# Mutational analysis of a nanobody designed against a toxin

The target is a protein designated Toxin.

Target sequence: MVQCKFTNSAKRDLEDITDYTLKHWGRQQTIKYLDEIHNKAMALSLNPNIGTLRNDIYPTLLSFPTKKHILYYLKQEYGIIIVRVLHKHMYYKLHNFPNLNNLK

Starting nanobody, numbered sequentially: QVQLVESGGGMVQPGGSLRLSCAASGFIFNSYLMSWVRRAPGKGPEWVSYIFPSGSIGYYADSVKGRFTISRDNAKNTLYLQMNSLKPEDTALYYCARVDTSTYEDDYWGQGTQVTVSS

The two are predicted to dock like this:
């Protein structure tokens, strides 16, 4: 019943993470890290309010860290939608967030 | 008893398409990361694609990116691989595999389904 969805931008972020980690860390570590991200996203869908409110970026936006990245997400009636997955060392103001009013 | 049964292989001309299916039983399918692996003649196993338990995102080897699409139907316990723009180098025995959550290695494999791309 509870769902965790990903925007197209978040999916592209995860593809970039996969490409980088495959090149530098190999297949097993890549799958492990992707699994950890997935498990964190599912945990957030069950308890969305453990994230940090980021009204400075977008009203009601929440963030939560993984090992090397930050999950940016919004609460939804079905659970959550992950809007970006950005490296901890990235300056968030250098990235465009998608129009979040039309997300499902 | 974990069981994975692949189907949908066959012969196709270059540029053609095939859709592979993998019927899973004997485990909680939607709790596992699943993969496609292929073995070409004279080569060892080559990872093709992985998919999250939820089915929302797939990951691909560079050799198939943009041409293959992995998907799953957790209600039907079925994994899919849509293969488009097939090339002769895609000729291989394709296996559906379950990924172990402790080691992140493939721990169970199906029998495989043969894909042959030739004129």
């Amino acid at each position: 019943m509870v769902q965790c969805k990903f925007t197209n931008s978040a999916k592209r972020d995860l593809e970039d993470i996969t490409d980088y980690t495959l090149k530098h860390w190999g297949r097993q570590q890549t799958i492990k890290y992707l699994d950890e991200i997935h498990n964190k996203a599912m945990a957030l869908s069950l308890n969305p309010n453990i994230g940090t409110l980021r009204n400075d970026i977008y009203p009601t936006l929440l963030s939560f860290p993984t090992k090397k990245h930050i999950l940016y997400y919004l609460k939804q009636e079905y659970g959550i939608i992950i809007v970006r997955v950005l490296h901890k060392h990235m300056y968030y103001k250098l990235h465009n967030f998608p129009n979040l009013n039309n997300l499902k | 008893q974990v069981q994975l049964v692949e189907s949908g292989g066959g012969m196709v001309q270059p540029g053609g398409s095939l859709r592979l299916s993998c019927a899973a039983s004997g485990f909680i399918f939607n709790s596992y990361l699943m993969s496609w692996v292929r073995r070409a003649p004279g080569k060892g196993p080559e990872w093709v694609s992985y998919i999250f338990p939820s089915g929302s995102i797939g990951y691909y080897a560079d050799s198939v990116k943009g041409r293959f699409t992995i998907s799953r139907d957790n209600a039907k316990n079925t994994l899919y691989l849509q293969m488009n723009s097939l090339k002769p180098e895609d000729t291989a025995l394709y296996y559906c595999a379950r990924v172990d959550t402790s080691t992140y290695e493939d721990d169970y494999w199906g029998q495989g389904t043969q894909v042959t791309v030739s004129s």

All structures and effects on binding are computed predictions rather than measurements.

## Trial 1: Y59R and V99T

The starting design is the first incumbent, or best design so far. Its CDR2 residue Y59 rests on target T18, while V99 in CDR3 grazes target I31. With Y59R and V99T, predicted affinity falls. The variant has no reliable modelled pose, and neither mutation can be blamed individually.

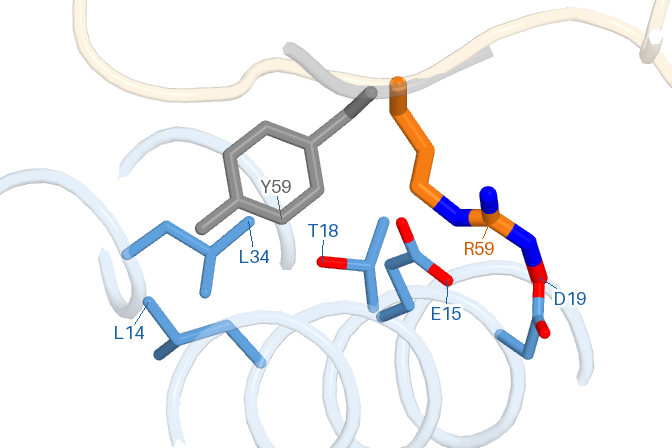
Y59R near target T18, D19 and L34, with the old side chain gray, the new one orange and target residues blue. Throughout, dashed lines are the polar contacts of just the one model drawn; the text follows the consensus of the predictions, so the two can differ.

## Trial 2: F52Y

F52Y adds a hydroxyl to the CDR2 ring lying against target L34. The mutation is predicted to be neutral and is not kept. The tyrosine's placement is uncertain.

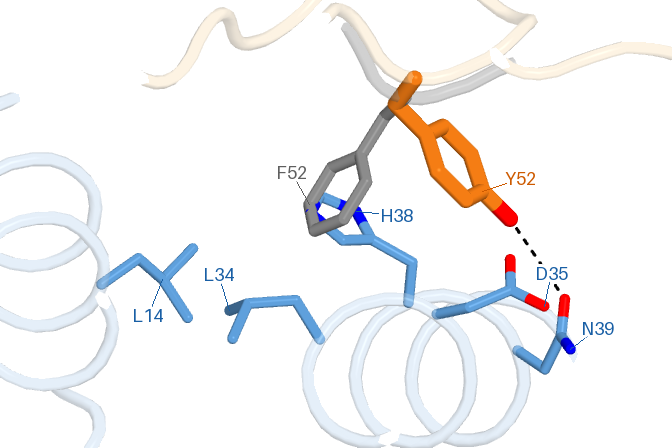
F52Y beside target L14, L34 and H38.

## Trial 3: P53A

P53A replaces a CDR2 proline that touches target H38. Predicted affinity is essentially unchanged, so the incumbent stays. Alanine finds no consistent partner and binder I57 leaves target L14, suggesting that these contacts contribute little here.

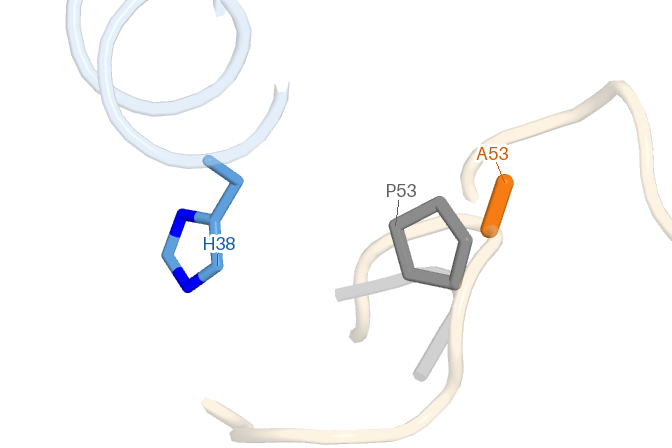
P53A beside target H38.

## Trial 4: F52L

F52L exchanges the ring on target L34 for a branched aliphatic group. The result is neither a predicted gain nor a loss, and F52 remains. Leucine meets target H38 and binder S35 hydrogen-bonds to target R27, but binder I57 loses target K11 and L14. These changes may cancel.

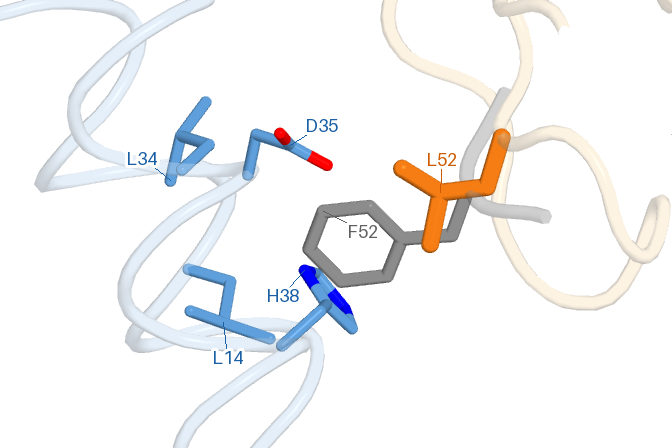
F52L among target L14, L34 and H38.

## Trial 5: I57L and Y104F

In CDR2, I57 contacts target K11 and L14. In CDR3, Y104 lies along target helix residues I31, K32 and D35, hydrogen-bonding to the last. Together, I57L and Y104F are predicted to destabilize the complex. Phenylalanine lacks the bonding hydroxyl, a plausible cost, but the paired mutations and an uncertain pose leave the cause open.

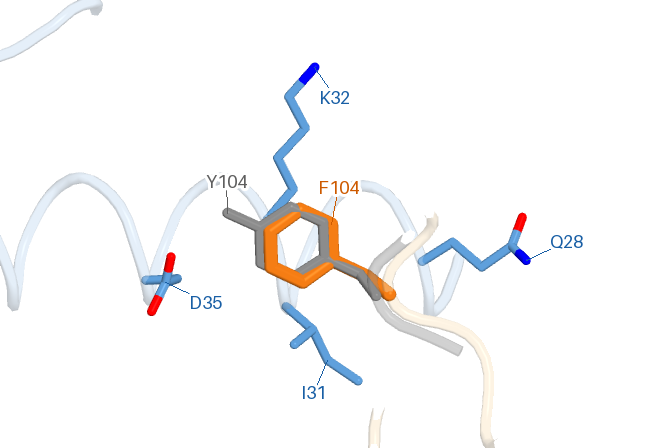
Y104F near target I31, K32 and D35.

## Trial 6: Y50M and Y104L

Y50M alters a CDR2 residue with no consistent target contact, while Y104L removes the ring on target I31, K32 and D35. Predicted affinity holds roughly level, and the incumbent stands. Neither new side chain can be placed reliably.

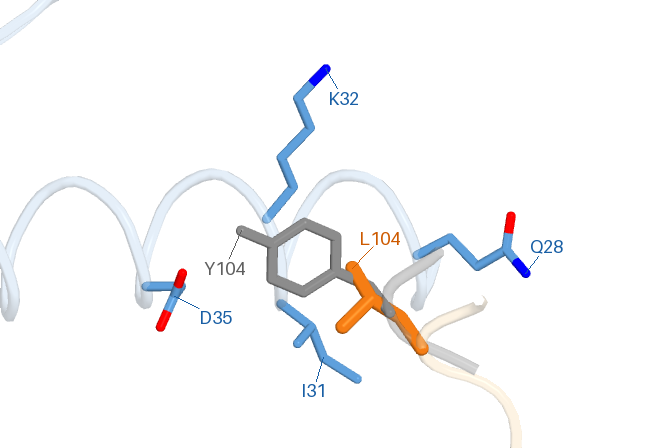
Y104L with target Q28, I31, K32 and D35.

## Trial 7: Y104L

Y104L now replaces the tyrosine bonded to target D35 with no accompanying mutation. Predicted affinity falls. No dependable pose emerges, though losing the ring and hydroxyl is a likely cause. Y50M may have offset this loss in trial 6, by a means the contacts do not reveal.

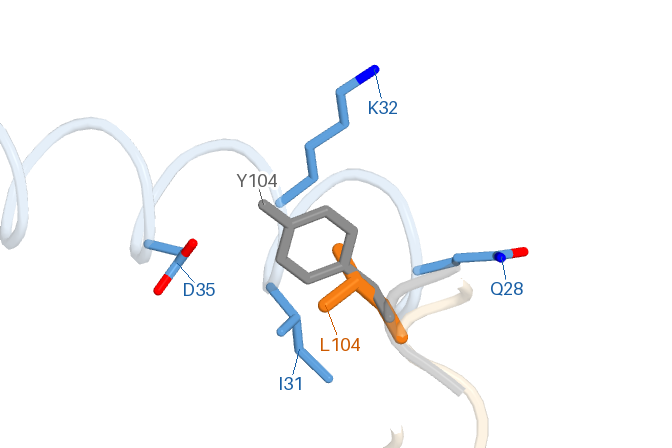
Y104L beside target I31, K32 and D35.

## Trial 8: F52Y and G58T

F52Y modifies the ring on target L34, and G58T adds a side chain at a CDR2 glycine with no regular target partner. The pair is predicted to be deleterious, and its pose is unresolved. Since F52Y alone is neutral, suspicion falls on G58T or the combination; threonine may restrict the loop's backbone.

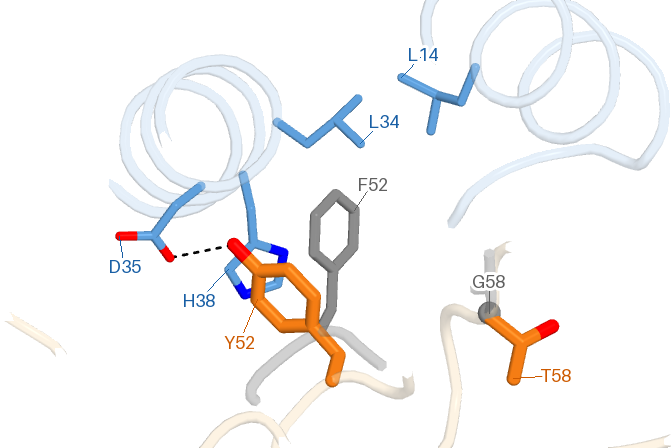
F52Y and G58T near target L14, L34 and H38.

## Trial 9: Y104I

Y104I substitutes isoleucine for the tyrosine covering target I31, K32 and D35. The outcome is a predicted loss, leaving the starting design as incumbent. The new contacts are uncertain, but isoleucine, like leucine, offers neither a flat face nor a hydroxyl, which may explain their shared result.

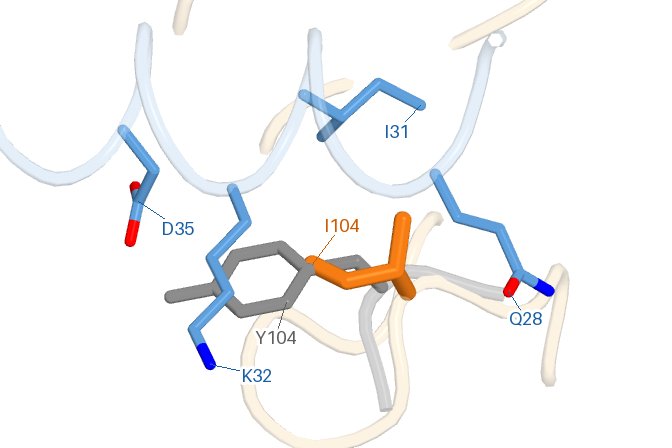
Y104I near target I31, K32 and D35.

## Trial 10: E105K

E105K reverses the charge of a CDR3 residue that touches and hydrogen-bonds to target Q28. Predicted affinity rises, and the variant becomes the incumbent.

Lysine still rests against Q28 without that bond, while binder T103 gains a backbone hydrogen bond to the same glutamine. Binder I57 loses target L14. The loop may sit better with lysine, although no new salt bridge points to a direct role for its charge.

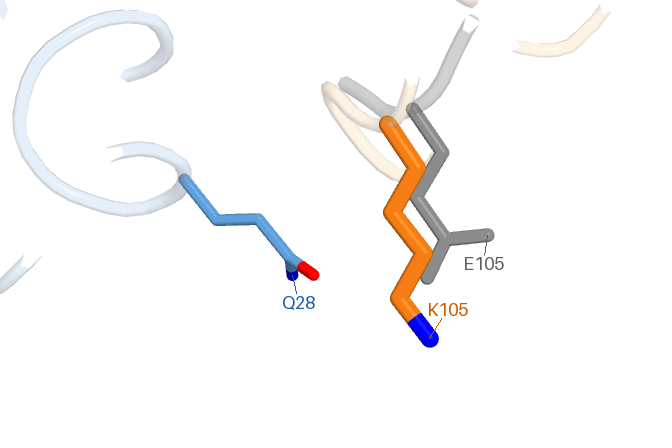
E105K beside target Q28.

## Trial 11: F52W

In the incumbent, F52 touches target L34 and H38; F52W enlarges its ring system. The mutation is predicted to stabilize the complex and is carried forward with E105K.

Tryptophan reaches target F6, L14, I37 and H38 and hydrogen-bonds to the backbone of target L34. Binder S54 also gains packing and a hydrogen bond with H38. The indole probably suits this largely hydrophobic site because it spans strand and helix residues while offering an NH to the backbone.

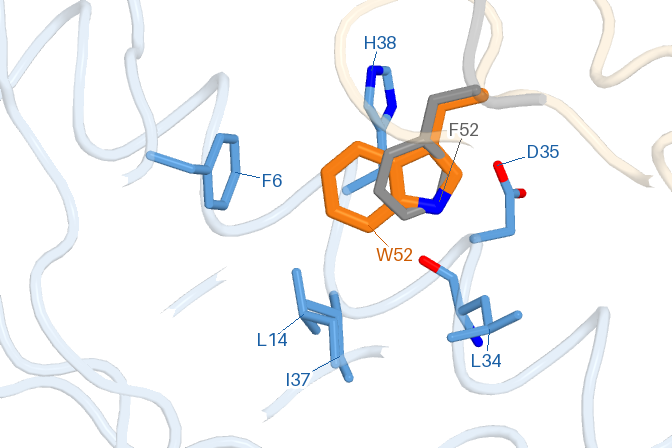
F52W among target F6, L14, L34, I37 and H38.

## Trial 12: I57L

Binder I57 now contacts target F6, K11 and L14, and I57L moves its branch point. The mutation is predicted to be neutral and is not retained. Leucine keeps the same partners, so this surface appears indifferent to the branching.

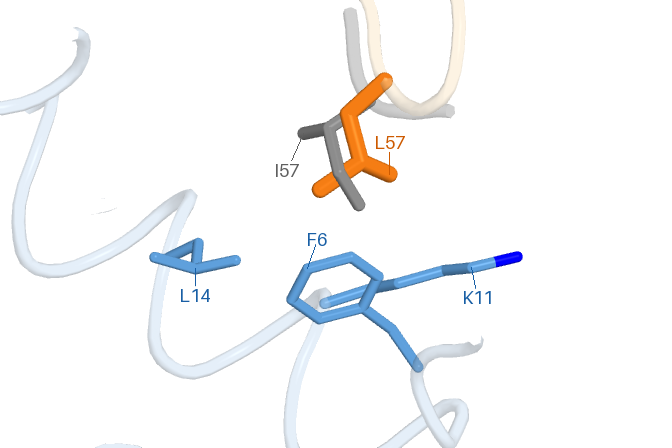
I57L near target F6, K11 and L14.

## Trial 13: Y50M and W52N

Binder Y50 now lies against target R27 and I31, hydrogen-bonding to R27, while W52 occupies the site around target F6 and I37. With Y50M and W52N, predicted affinity falls.

Methionine retains only I31. Asparagine touches and bonds to target H38 alone, and binder P53 and S54 lose that histidine. New hydrogen bonds from binder S35 to R27 and binder Y59 to H38 apparently cannot compensate. Lost indole packing is a likely cause, though this pair does not isolate it.

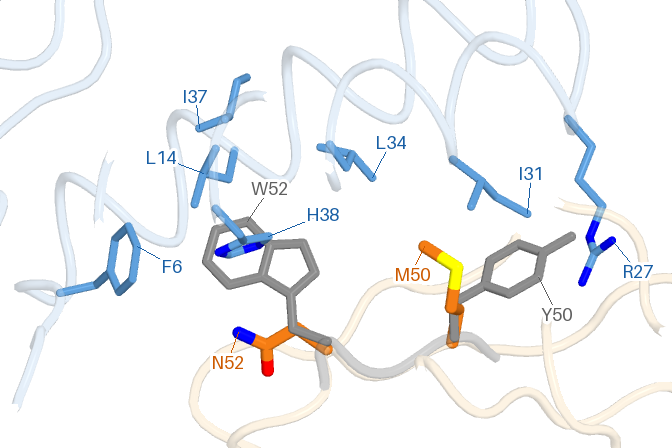
W52N and Y50M with target F6, R27, I31, I37 and H38.

## Trial 14: I57Y and D106N

I57Y replaces the isoleucine on target F6, K11 and L14, and D106N neutralizes a CDR3 aspartate that forms a salt bridge with target R27. The result is a large predicted gain, and both mutations join the incumbent.

Y57 lies against target L14 and hydrogen-bonds to target T18 and the backbone of L14 and E15. Binder W52 gains packing with target L34, and binder S56 with target F6, while binder Y59 leaves L14. N106 has no persistent target contact. Tyrosine's anchoring to the helix plausibly outweighs the lost salt bridge, but the credit belongs to the pair.

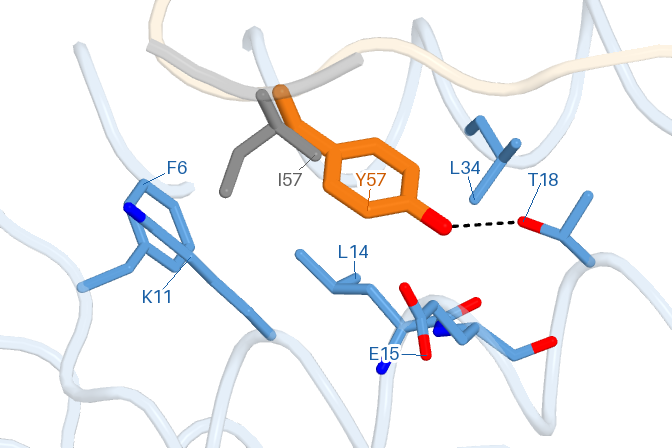
I57Y beside target L14, E15 and T18.

## Trial 15: V99G

V99G removes a CDR3 side chain that only brushes target I31. Predicted affinity falls sharply. Glycine makes no lasting target contact, and framework residue W47 loses target L22. These small changes hardly explain the result; valine may support the binder's own loop conformation.

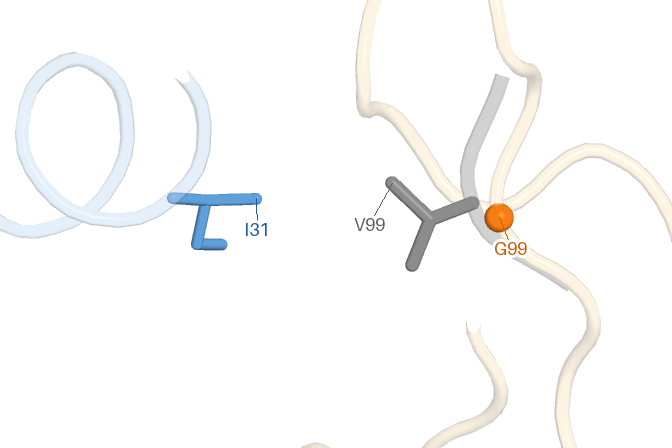
V99G near target I31.

## Trial 16: Y57H

Y57H puts a smaller ring in place of the tyrosine bonded to target L14, E15 and T18. It is predicted to be strongly deleterious. Histidine touches target K11 and L14 but makes none of those bonds, supporting the inference that tyrosine's reach and hydroxyl matter.

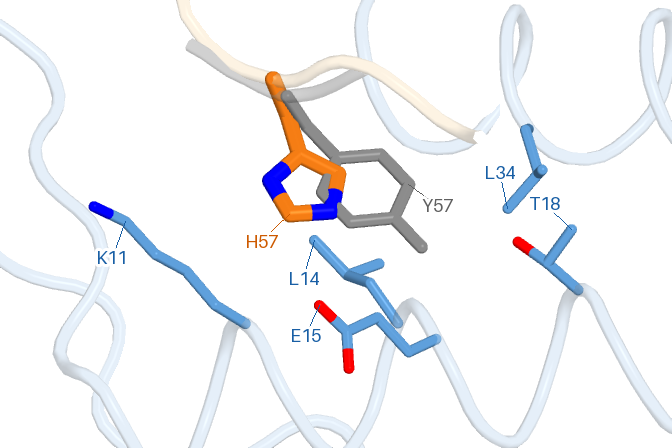
Y57H with target K11, L14, E15 and T18.

## Trial 17: S54N and Y59T

In CDR2, S54 hydrogen-bonds to target H38, and Y59 contacts target T18 and L34. A large predicted loss follows S54N and Y59T. Asparagine touches target H38 and M42 without the bond, while threonine keeps only T18. Either mutation could be responsible.

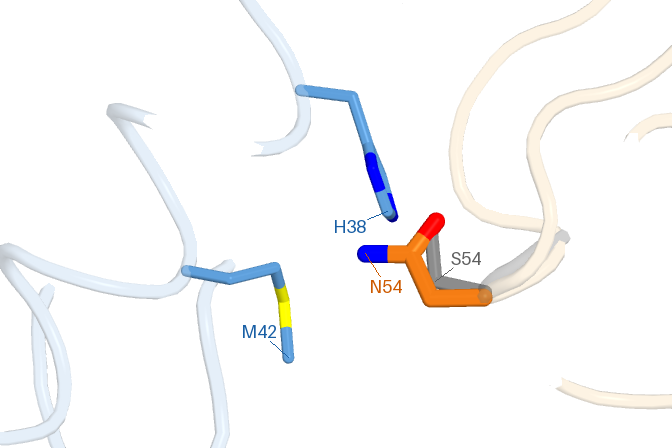
S54N beside target H38 and M42.

## Trial 18: S54V

S54V makes the serine bonded to target H38 bulkier and nonpolar. This is predicted to destabilize the complex greatly. Valine touches H38 but cannot bond to it, and binder W52 loses target L14, I37 and its bond to the L34 backbone. A small polar residue here may therefore help seat the tryptophan.

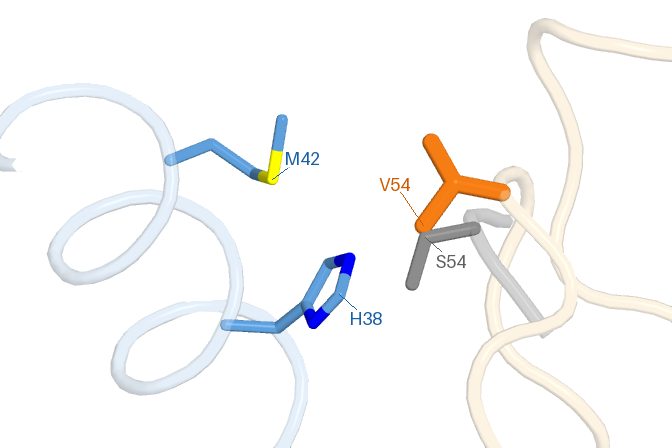
S54V near target H38 and M42.

## Trial 19: W52H

W52H shrinks the ring system contacting target F6, L14, L34, I37 and H38. Predicted affinity falls steeply. The new histidine retains only H38, and binder P53 and S54 lose their packing there. Imidazole appears too small and polar to fill the site.

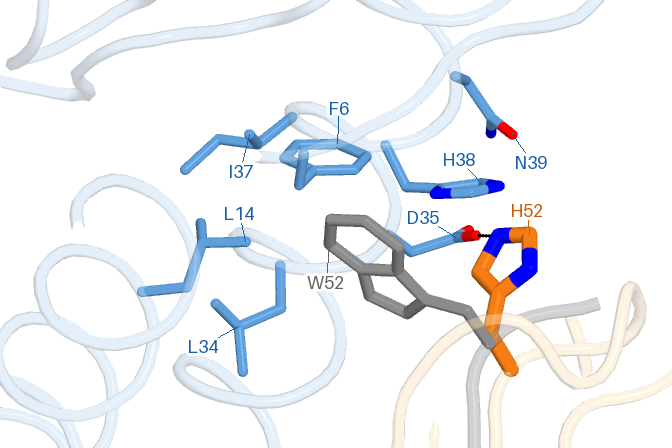
W52H among target F6, L14, L34, I37 and H38.

## The final design: F52W, I57Y, E105K and D106N

The incumbent from trial 14 is the best overall, with a confidently modelled interface and a large predicted gain over the start.

Final sequence: QVQLVESGGGMVQPGGSLRLSCAASGFIFNSYLMSWVRRAPGKGPEWVSYIWPSGSYGYYADSVKGRFTISRDNAKNTLYLQMNSLKPEDTALYYCARVDTSTYKNDYWGQGTQVTVSS

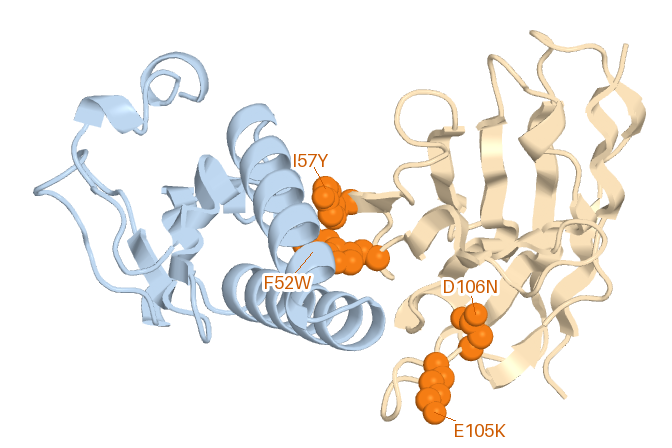
The final complex, with the target pale blue, the binder pale orange and side chains that differ from the start as orange spheres.

## What the target wants from a binder

The predictions favor aromatic anchors in CDR2 that combine packing with hydrogen bonding: tryptophan at 52, between target F6, L14, L34, I37 and H38, and tyrosine at 57, against target L14, E15 and T18. Serine at 54 supplies a small polar partner for target H38.

In CDR3, they favor tyrosine at 104 along target I31, K32 and D35, lysine over glutamate at 105 beside target Q28, and retention of V99. Binder N106, Y50 and Y59 belong to the best design, but none is tested alone, nor is the salt bridge from framework K65 to target D19.

The predictions disfavor histidine at either CDR2 anchor, valine at 54, glycine at 99, and leucine or isoleucine as a lone replacement at 104.